# Designing a minibinder against a Caudovirales tail fibre assembly protein

A protein surface that mixes aromatic and aliphatic side chains with charges and exposed backbone poses an awkward chemical problem: a binder has to cover the greasy parts without leaving polar groups cut off from water and short of a partner. The target here, a Caudovirales tail fibre assembly protein from Enterobacterales, presents such a surface to a helical minibinder of 73 residues.

Target sequence: MYQFSASTACFYPDELLPAYRDNNSLPADLIAVSDNVFHEFTGAPPEGKQRGAGADGSPSWVDVPPPTKAQLSKQAGAEKERRRTKAEDVIVPLARAVKYGMASQDEKTRLERWEKYSVLLSRVNPGDAPDIEWPVMPEATRSDDL

Starting binder sequence: SLKELAKEFLKKLKGKDFDEAKEMIKEFMEENGISFKEFKKLNVELIKSGELKNLPPEPVSYAFMAYDDFQKQ

Structure prediction before any mutation:
């Protein structure tokens, strides 16, 4: 047997209600739900939906809300770090090849593009999300031109 | 520790549906050689200690429902 809380959109096993109560983490708005309801709303959500509550406090599928500014800033920070790491992985060996006179002209040109990208990337502020203009990554998702 | 491994595992269940979670729970218990009784005890201890305060309750609910499903086999 399970309880559902509209305020948390979460299910609580009856067996654990005393433990949640003792820890001061038990919602005040619990309603009992059948095992069938538990299975329905703990399965894969319909596309674009997440579990929420209806007006009567029962589980319901609701639209996934847009991200908050804090969530967008966190996502942007992670994307910046992913791009920075990728750029470093490309730049370091090319810079060494140039340093030791082992680079082709194509490699020198490639290094310049990635270094300029890295400079522009360093100026991105994740706190500006969602209003971020990302620099274009060199060679992103290109097929052969031929 | 096993308690800390269980805590980290429960975090991985966040956002999973029950079918996904059931398979992950089975694998976790097999990898660590623990029974459902032991896993339920760890969940209760983690809740009482407040270590799962920032985790939604569904990972623990899934463990209890998975136990019932496995008992039917």

All structures are computer models, and every effect on binding is predicted from them rather than measured. Each candidate applies one or more changes, chosen by a script, to the best design so far.

## Binder helices 1 and 3

The predicted effect of L5K is neutral for binding. Binder Leu5 sits in helix 1 and has no consistent contact with the target, and neither does the lysine that replaces it. Elsewhere, binder Met65 comes to rest against target Asp35, with no evident benefit. The starting design remains the best so far.

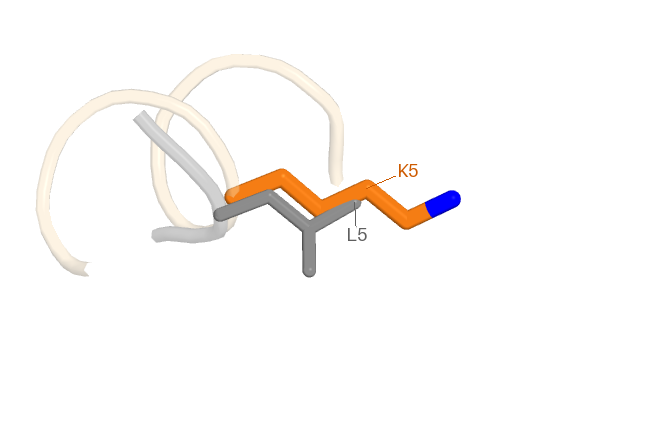
The L5K change, with the old side chain in gray and the new one in orange; target residues, blue in close-ups, are too distant to be drawn here. In every panel, a dashed line is a polar contact in that particular model; the text goes by what most predictions agree on, which may be fewer bonds.

Carrying V44I, the binder probably holds the target no differently from the best design so far. Binder Val44, in helix 3, only grazes target Leu16. Isoleucine offers an extra carbon, but its position in the model is uncertain, so there is no clear sign that it closes the gap. The change is dropped.

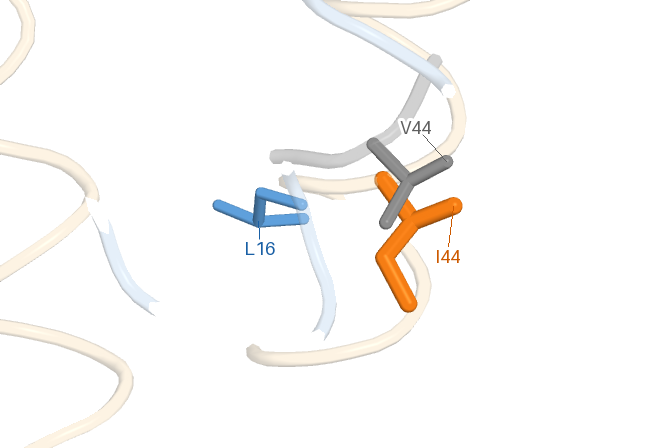
The V44I change beside target Leu16.

## The loop-to-loop contact

The D17Y variant is likely to bind the target more avidly than the best design so far. Binder Asp17 lies in a loop, against Gly43 and Ala44 of a target loop. Tyrosine keeps these neighbours and extends to target Pro45, while binder Phe64 picks up a contact with target Pro13. This stretch of target loop has no positive side chain to reward an aspartate, and a broad aromatic ring plausibly covers its small, nonpolar residues better. D17Y is carried forward.

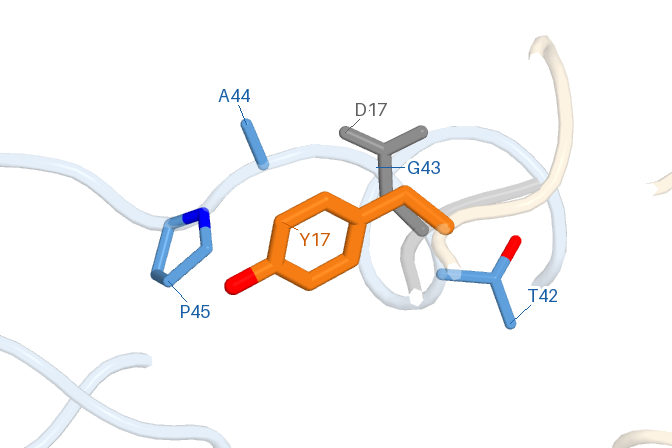
The D17Y change with target Thr42, Gly43, Ala44 and Pro45.

## The face of helix 4

E58H looks like a wash in the prediction. Binder Glu58 touches target Cys10, hydrogen-bonds to the backbone of target Phe11 and forms a salt bridge with target Arg51. Histidine still touches Cys10, and it both leans on Arg51 and hydrogen-bonds to it. The new interactions may roughly repay the lost ones, suggesting that a negative charge is not essential here. Glu58 stays.

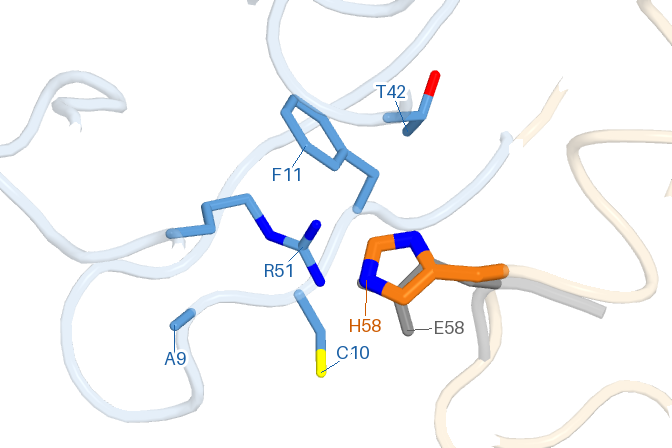
The E58H change among target residues including Cys10, Phe11 and Arg51.

Following S61L, predicted binding to the target is reduced. Binder Ser61 fits against target Pro13 and Phe38 and makes a hydrogen bond to the backbone of target Phe11. Leucine touches all of these and target Tyr2 as well, but its side chain cannot make that bond.

Other binder residues also lose contacts: Phe18 with target His39, Tyr62 with target Phe38, and Glu58 its hydrogen bond to the Phe11 backbone. The likely reading is that leucine removes a polar partner for the target strand and crowds its neighbours. Serine is retained.

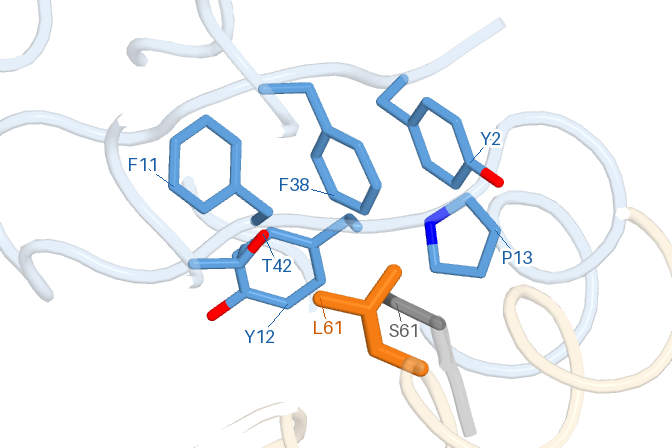
The S61L change with nearby target residues, including Tyr2, Phe11, Pro13 and Phe38.

Made together, Y62R and F64M have an unfavorable computed effect on binding. Binder Tyr62 normally rests on target Phe38 and Thr42, while binder Phe64 covers target Pro13, Glu15 and Leu16. Neither replacement can be placed reliably in the model. Giving up aromatic packing for flexible chains is a plausible cost, but this candidate cannot show how much each change contributes. Neither is kept.

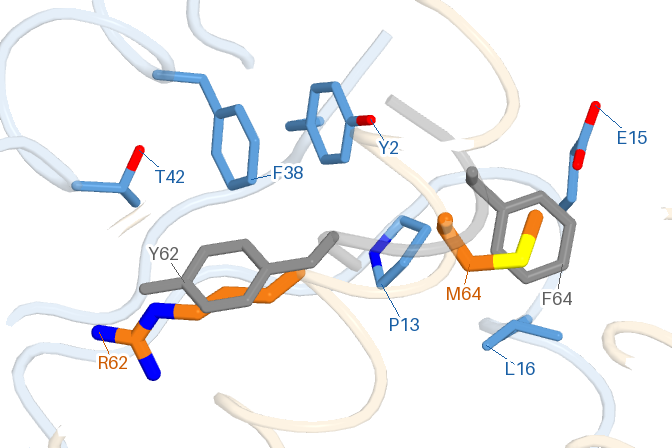
The Y62R and F64M changes with target Tyr2, Pro13, Glu15, Leu16, Phe38 and Thr42.

With S61Y, the design is expected to be a weaker binder than the best so far. Tyrosine at binder position 61 touches target Phe11, Pro13, Phe38 and Thr42 and hydrogen-bonds to target Arg51, but serine's bond to the Phe11 backbone is gone.

The surrounding interface rearranges. Binder Val44 and Met65 gain contacts with target Leu16 and Thr42, respectively. However, binder Phe18 loses its contact with target His39 and its backbone hydrogen bond with Thr42, and binder Glu58 parts from target Cys10. As with leucine, a larger residue seems to win its own contacts at the expense of the overall fit. Ser61 stays.

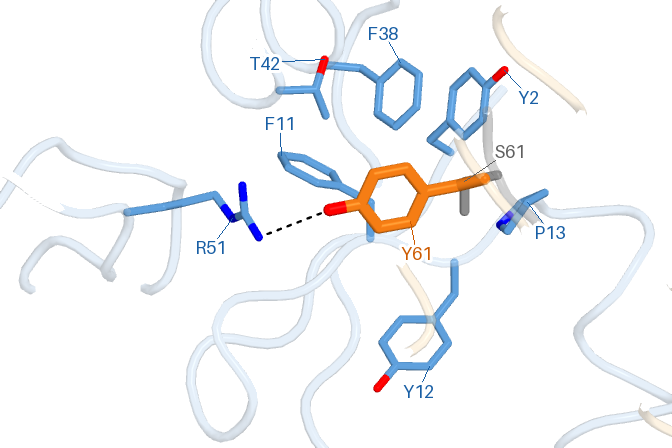
The S61Y change among target residues including Phe11, Pro13, Phe38, Thr42 and Arg51.

The D68E variant is predicted to bind about as well as the best design so far. Binder Asp68 sits close to target Asp35, another negative charge. Glutamate lengthens the side chain but leaves the same charges near each other, so any repulsion presumably persists. The change is not adopted.

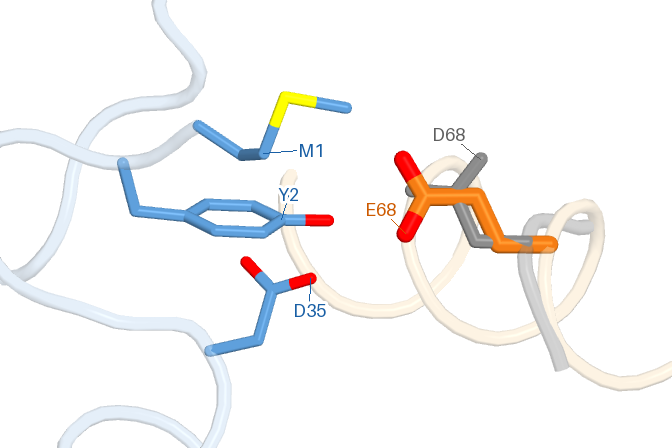
The D68E change with target Met1, Tyr2 and Asp35.

## Around target Leu16 and Phe38

V44E looks like an improvement in modelled binding. Where binder Val44 only brushes target Leu16, glutamate lies against it, probably using the carbon portion of its side chain. Binder Phe18 gains contact with target Phe38, and binder Phe64 now touches target Tyr2 and hydrogen-bonds to it through its own backbone. Binder Val60, meanwhile, loses contact with Leu16.

The benefit may come from this wider settling of the interface, which is not seen with isoleucine at the same position. No salt bridge appears, and the contacts do not explain what, if anything, the charge adds. V44E joins D17Y in the best design so far.

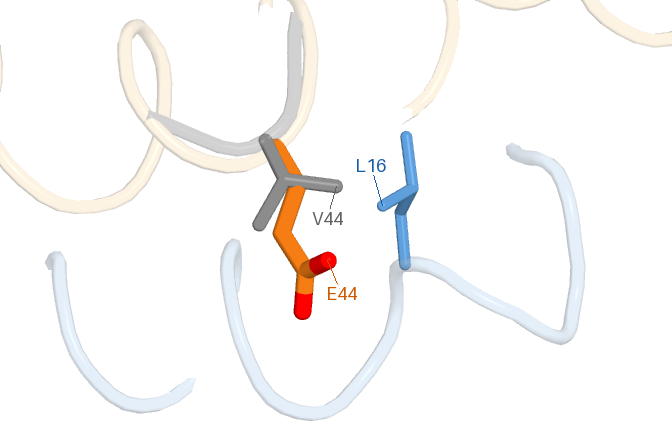
The V44E change beside target Leu16.

After Y62R alone, computed binding is sharply reduced. The contacts of binder Tyr62 with target Phe38 and Thr42 disappear, and the arginine brings its positive charge close to target Arg51. Binder Phe18 and Met65 also lose touch with target Phe38 and His39, respectively, and the backbone of binder Phe64 no longer bonds to target Tyr2. Lost ring packing and charge repulsion probably act together. The change is rejected, and it could account for the earlier setback of Y62R with F64M, although the effect of F64M alone remains unknown.

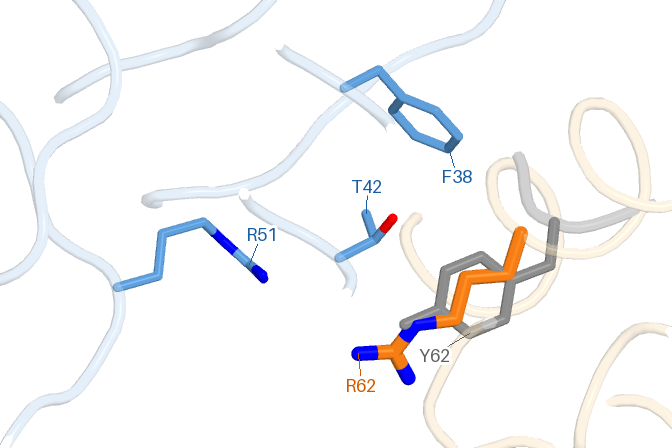
The Y62R change with target Phe38, Thr42 and Arg51.

The combined effect of K48R and K72R is predicted to be neutral. In helix 3, binder Arg48 keeps the lysine's contact with target Ala19 and adds a salt bridge to target Asp22. In helix 4, binder Arg72 pairs with target Asp35, just as Lys72 does. The added salt bridge brings the pair no clear gain, perhaps because water competes well for charges at the edge of an interface. Both lysines stay.

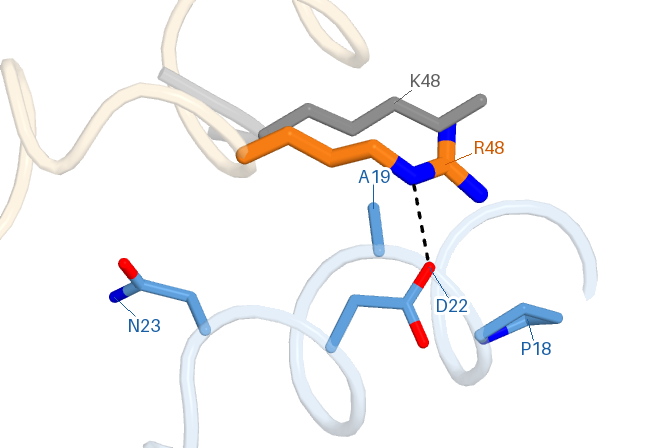
The K48R change with target Pro18, Ala19, Asp22 and Asn23.

Carrying Y62F, the design is probably a stronger binder than the best so far, according to the model. Binder Phe62 rests on target Phe38 and Thr42 just as the tyrosine does, so the contacts alone do not explain the gain. One inference is that the ring does the useful work, while the hydroxyl has to shed water without finding a partner on the target. A preference for a nonpolar ring would also fit the poor result with arginine. Y62F is carried forward.

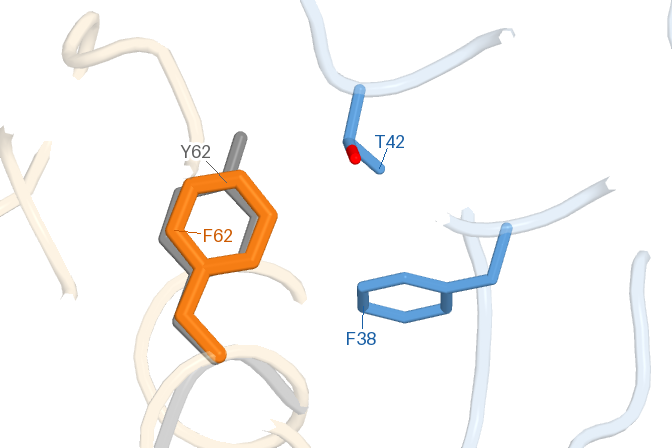
The Y62F change beside target Phe38 and Thr42.

The M65R variant is expected to bind far less avidly than the best design so far. Binder Met65, in helix 4, nestles among target Tyr2, Asp35, Phe38 and His39, and its backbone hydrogen-bonds to Tyr2. Arginine keeps that bond and adds others, to target Thr42 and the His39 backbone, but gives up the packing against Tyr2 and Asp35.

Binder Phe18 also loses contact with target Phe38 and His39, and binder Phe62 with Phe38. The long, charged side chain appears to disrupt an aromatic cluster that is worth more than the new hydrogen bonds. Methionine is retained.

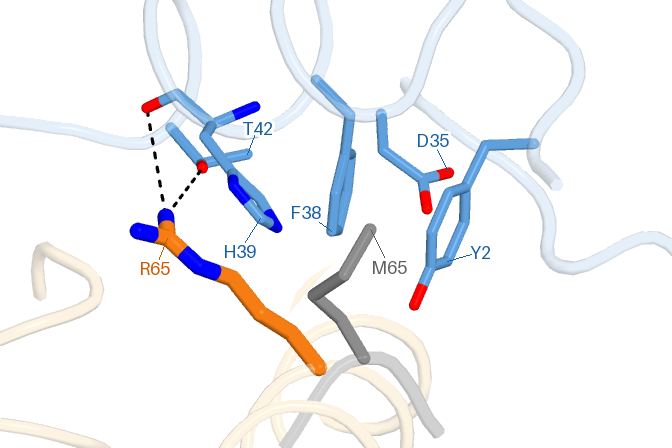
The M65R change with target Tyr2, Asp35, Phe38, His39 and Thr42.

## Near target Glu15, Tyr20 and His39

In terms of predicted binding, K40I looks like an even trade. Binder Lys40, in helix 3, forms a salt bridge with target Glu15, whereas isoleucine finds no lasting target contact. Elsewhere, binder Ser61 gains contact with target Tyr2 and binder Phe18 loses contact with target Phe38. The salt bridge seems to contribute little on balance, but with nothing gained, Lys40 stays.

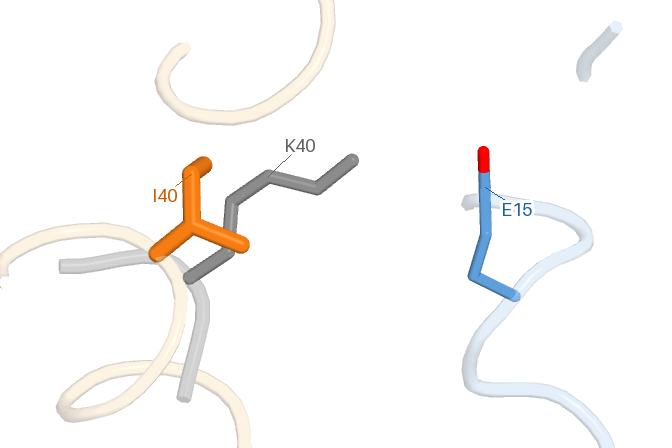
The K40I change beside target Glu15.

Following P57K, modelled binding falls steeply. Binder Pro57, in helix 4, sits against target Cys10, Tyr12 and Tyr20. Lysine merely skims the tyrosines and target Ser25. Proline's compact, nonpolar ring is well suited to aromatic surfaces, and a flexible, charged chain probably cannot reproduce that fit. Proline is kept.

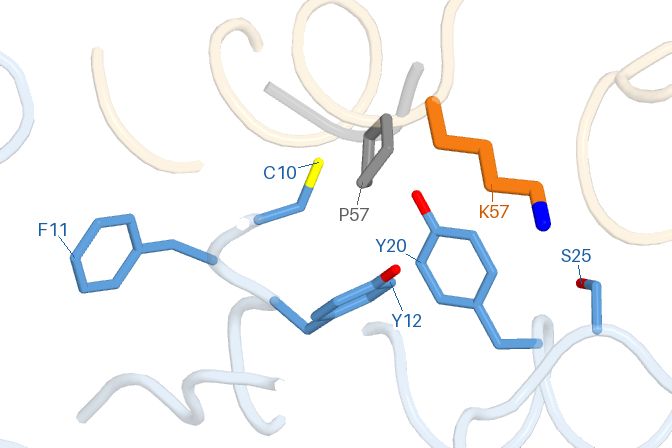
The P57K change with target Cys10, Phe11, Tyr12, Tyr20 and Ser25.

Together, F18Y and I47V have a favorable predicted effect on binding. In helix 2, binder Tyr18 preserves the phenylalanine's contacts with target Phe38, His39 and Thr42, including the backbone-to-backbone hydrogen bond with Thr42. In helix 3, binder Val47 keeps the isoleucine's contacts with target Leu16 and Tyr20 and its backbone hydrogen bond to target Asn23, but no longer reaches target Ala19. These contacts offer no clear reason for the gain, and neither change is tested alone, so the credit belongs to the pair. Both are kept.

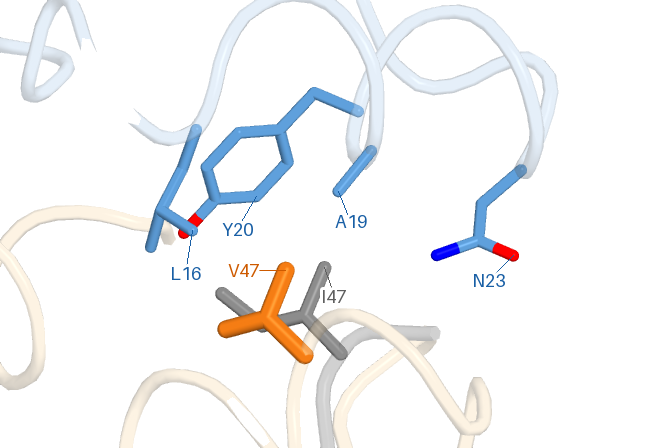
The I47V change with target Leu16, Ala19, Tyr20 and Asn23.

## The whole interface

The best design overall carries D17Y, F18Y, V44E, I47V and Y62F. It is predicted to bind far better than the starting design, and its interface is modelled with confidence.

Final binder sequence: SLKELAKEFLKKLKGKYYDEAKEMIKEFMEENGISFKEFKKLNEELVKSGELKNLPPEPVSFAFMAYDDFQKQ

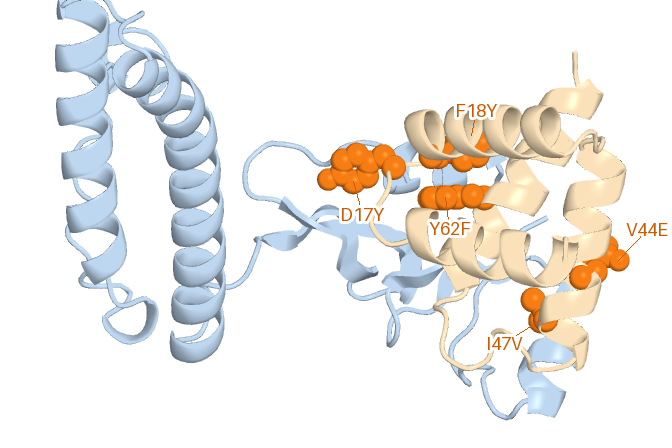
The final complex, with the target in pale blue, the binder in pale orange and the side chains that differ from the start as orange spheres.

The predictions favor a close-fitting, mostly nonpolar face on binder helix 4. It has a compact proline at position 57 against target Cys10, Tyr12 and Tyr20, and a small serine at 61 that hydrogen-bonds to the target Phe11 backbone. Phenylalanine at 62 and methionine at 65 cover target Phe38 and its neighbours. Binder Phe64 extends this face over target Tyr2, Pro13 and Leu16, though it is never varied alone.

Around that helix, the favored binder has aromatic rings at positions 17 and 18, spanning the target surface from Phe38 to Pro45. Glutamate at 44 reaches target Leu16 and is preferred to valine despite ending up near target Glu15. Valine at 47 covers target Leu16 and Tyr20, with its benefit seen only alongside binder Tyr18.

The changes tried at the charged binder positions 40, 48, 58, 68 and 72 make little computed difference. What the predictions advise against is bulk at binder position 61 and, above all, long, positively charged side chains at 57, 62 or 65, where they would replace packing against the target's aromatic rings.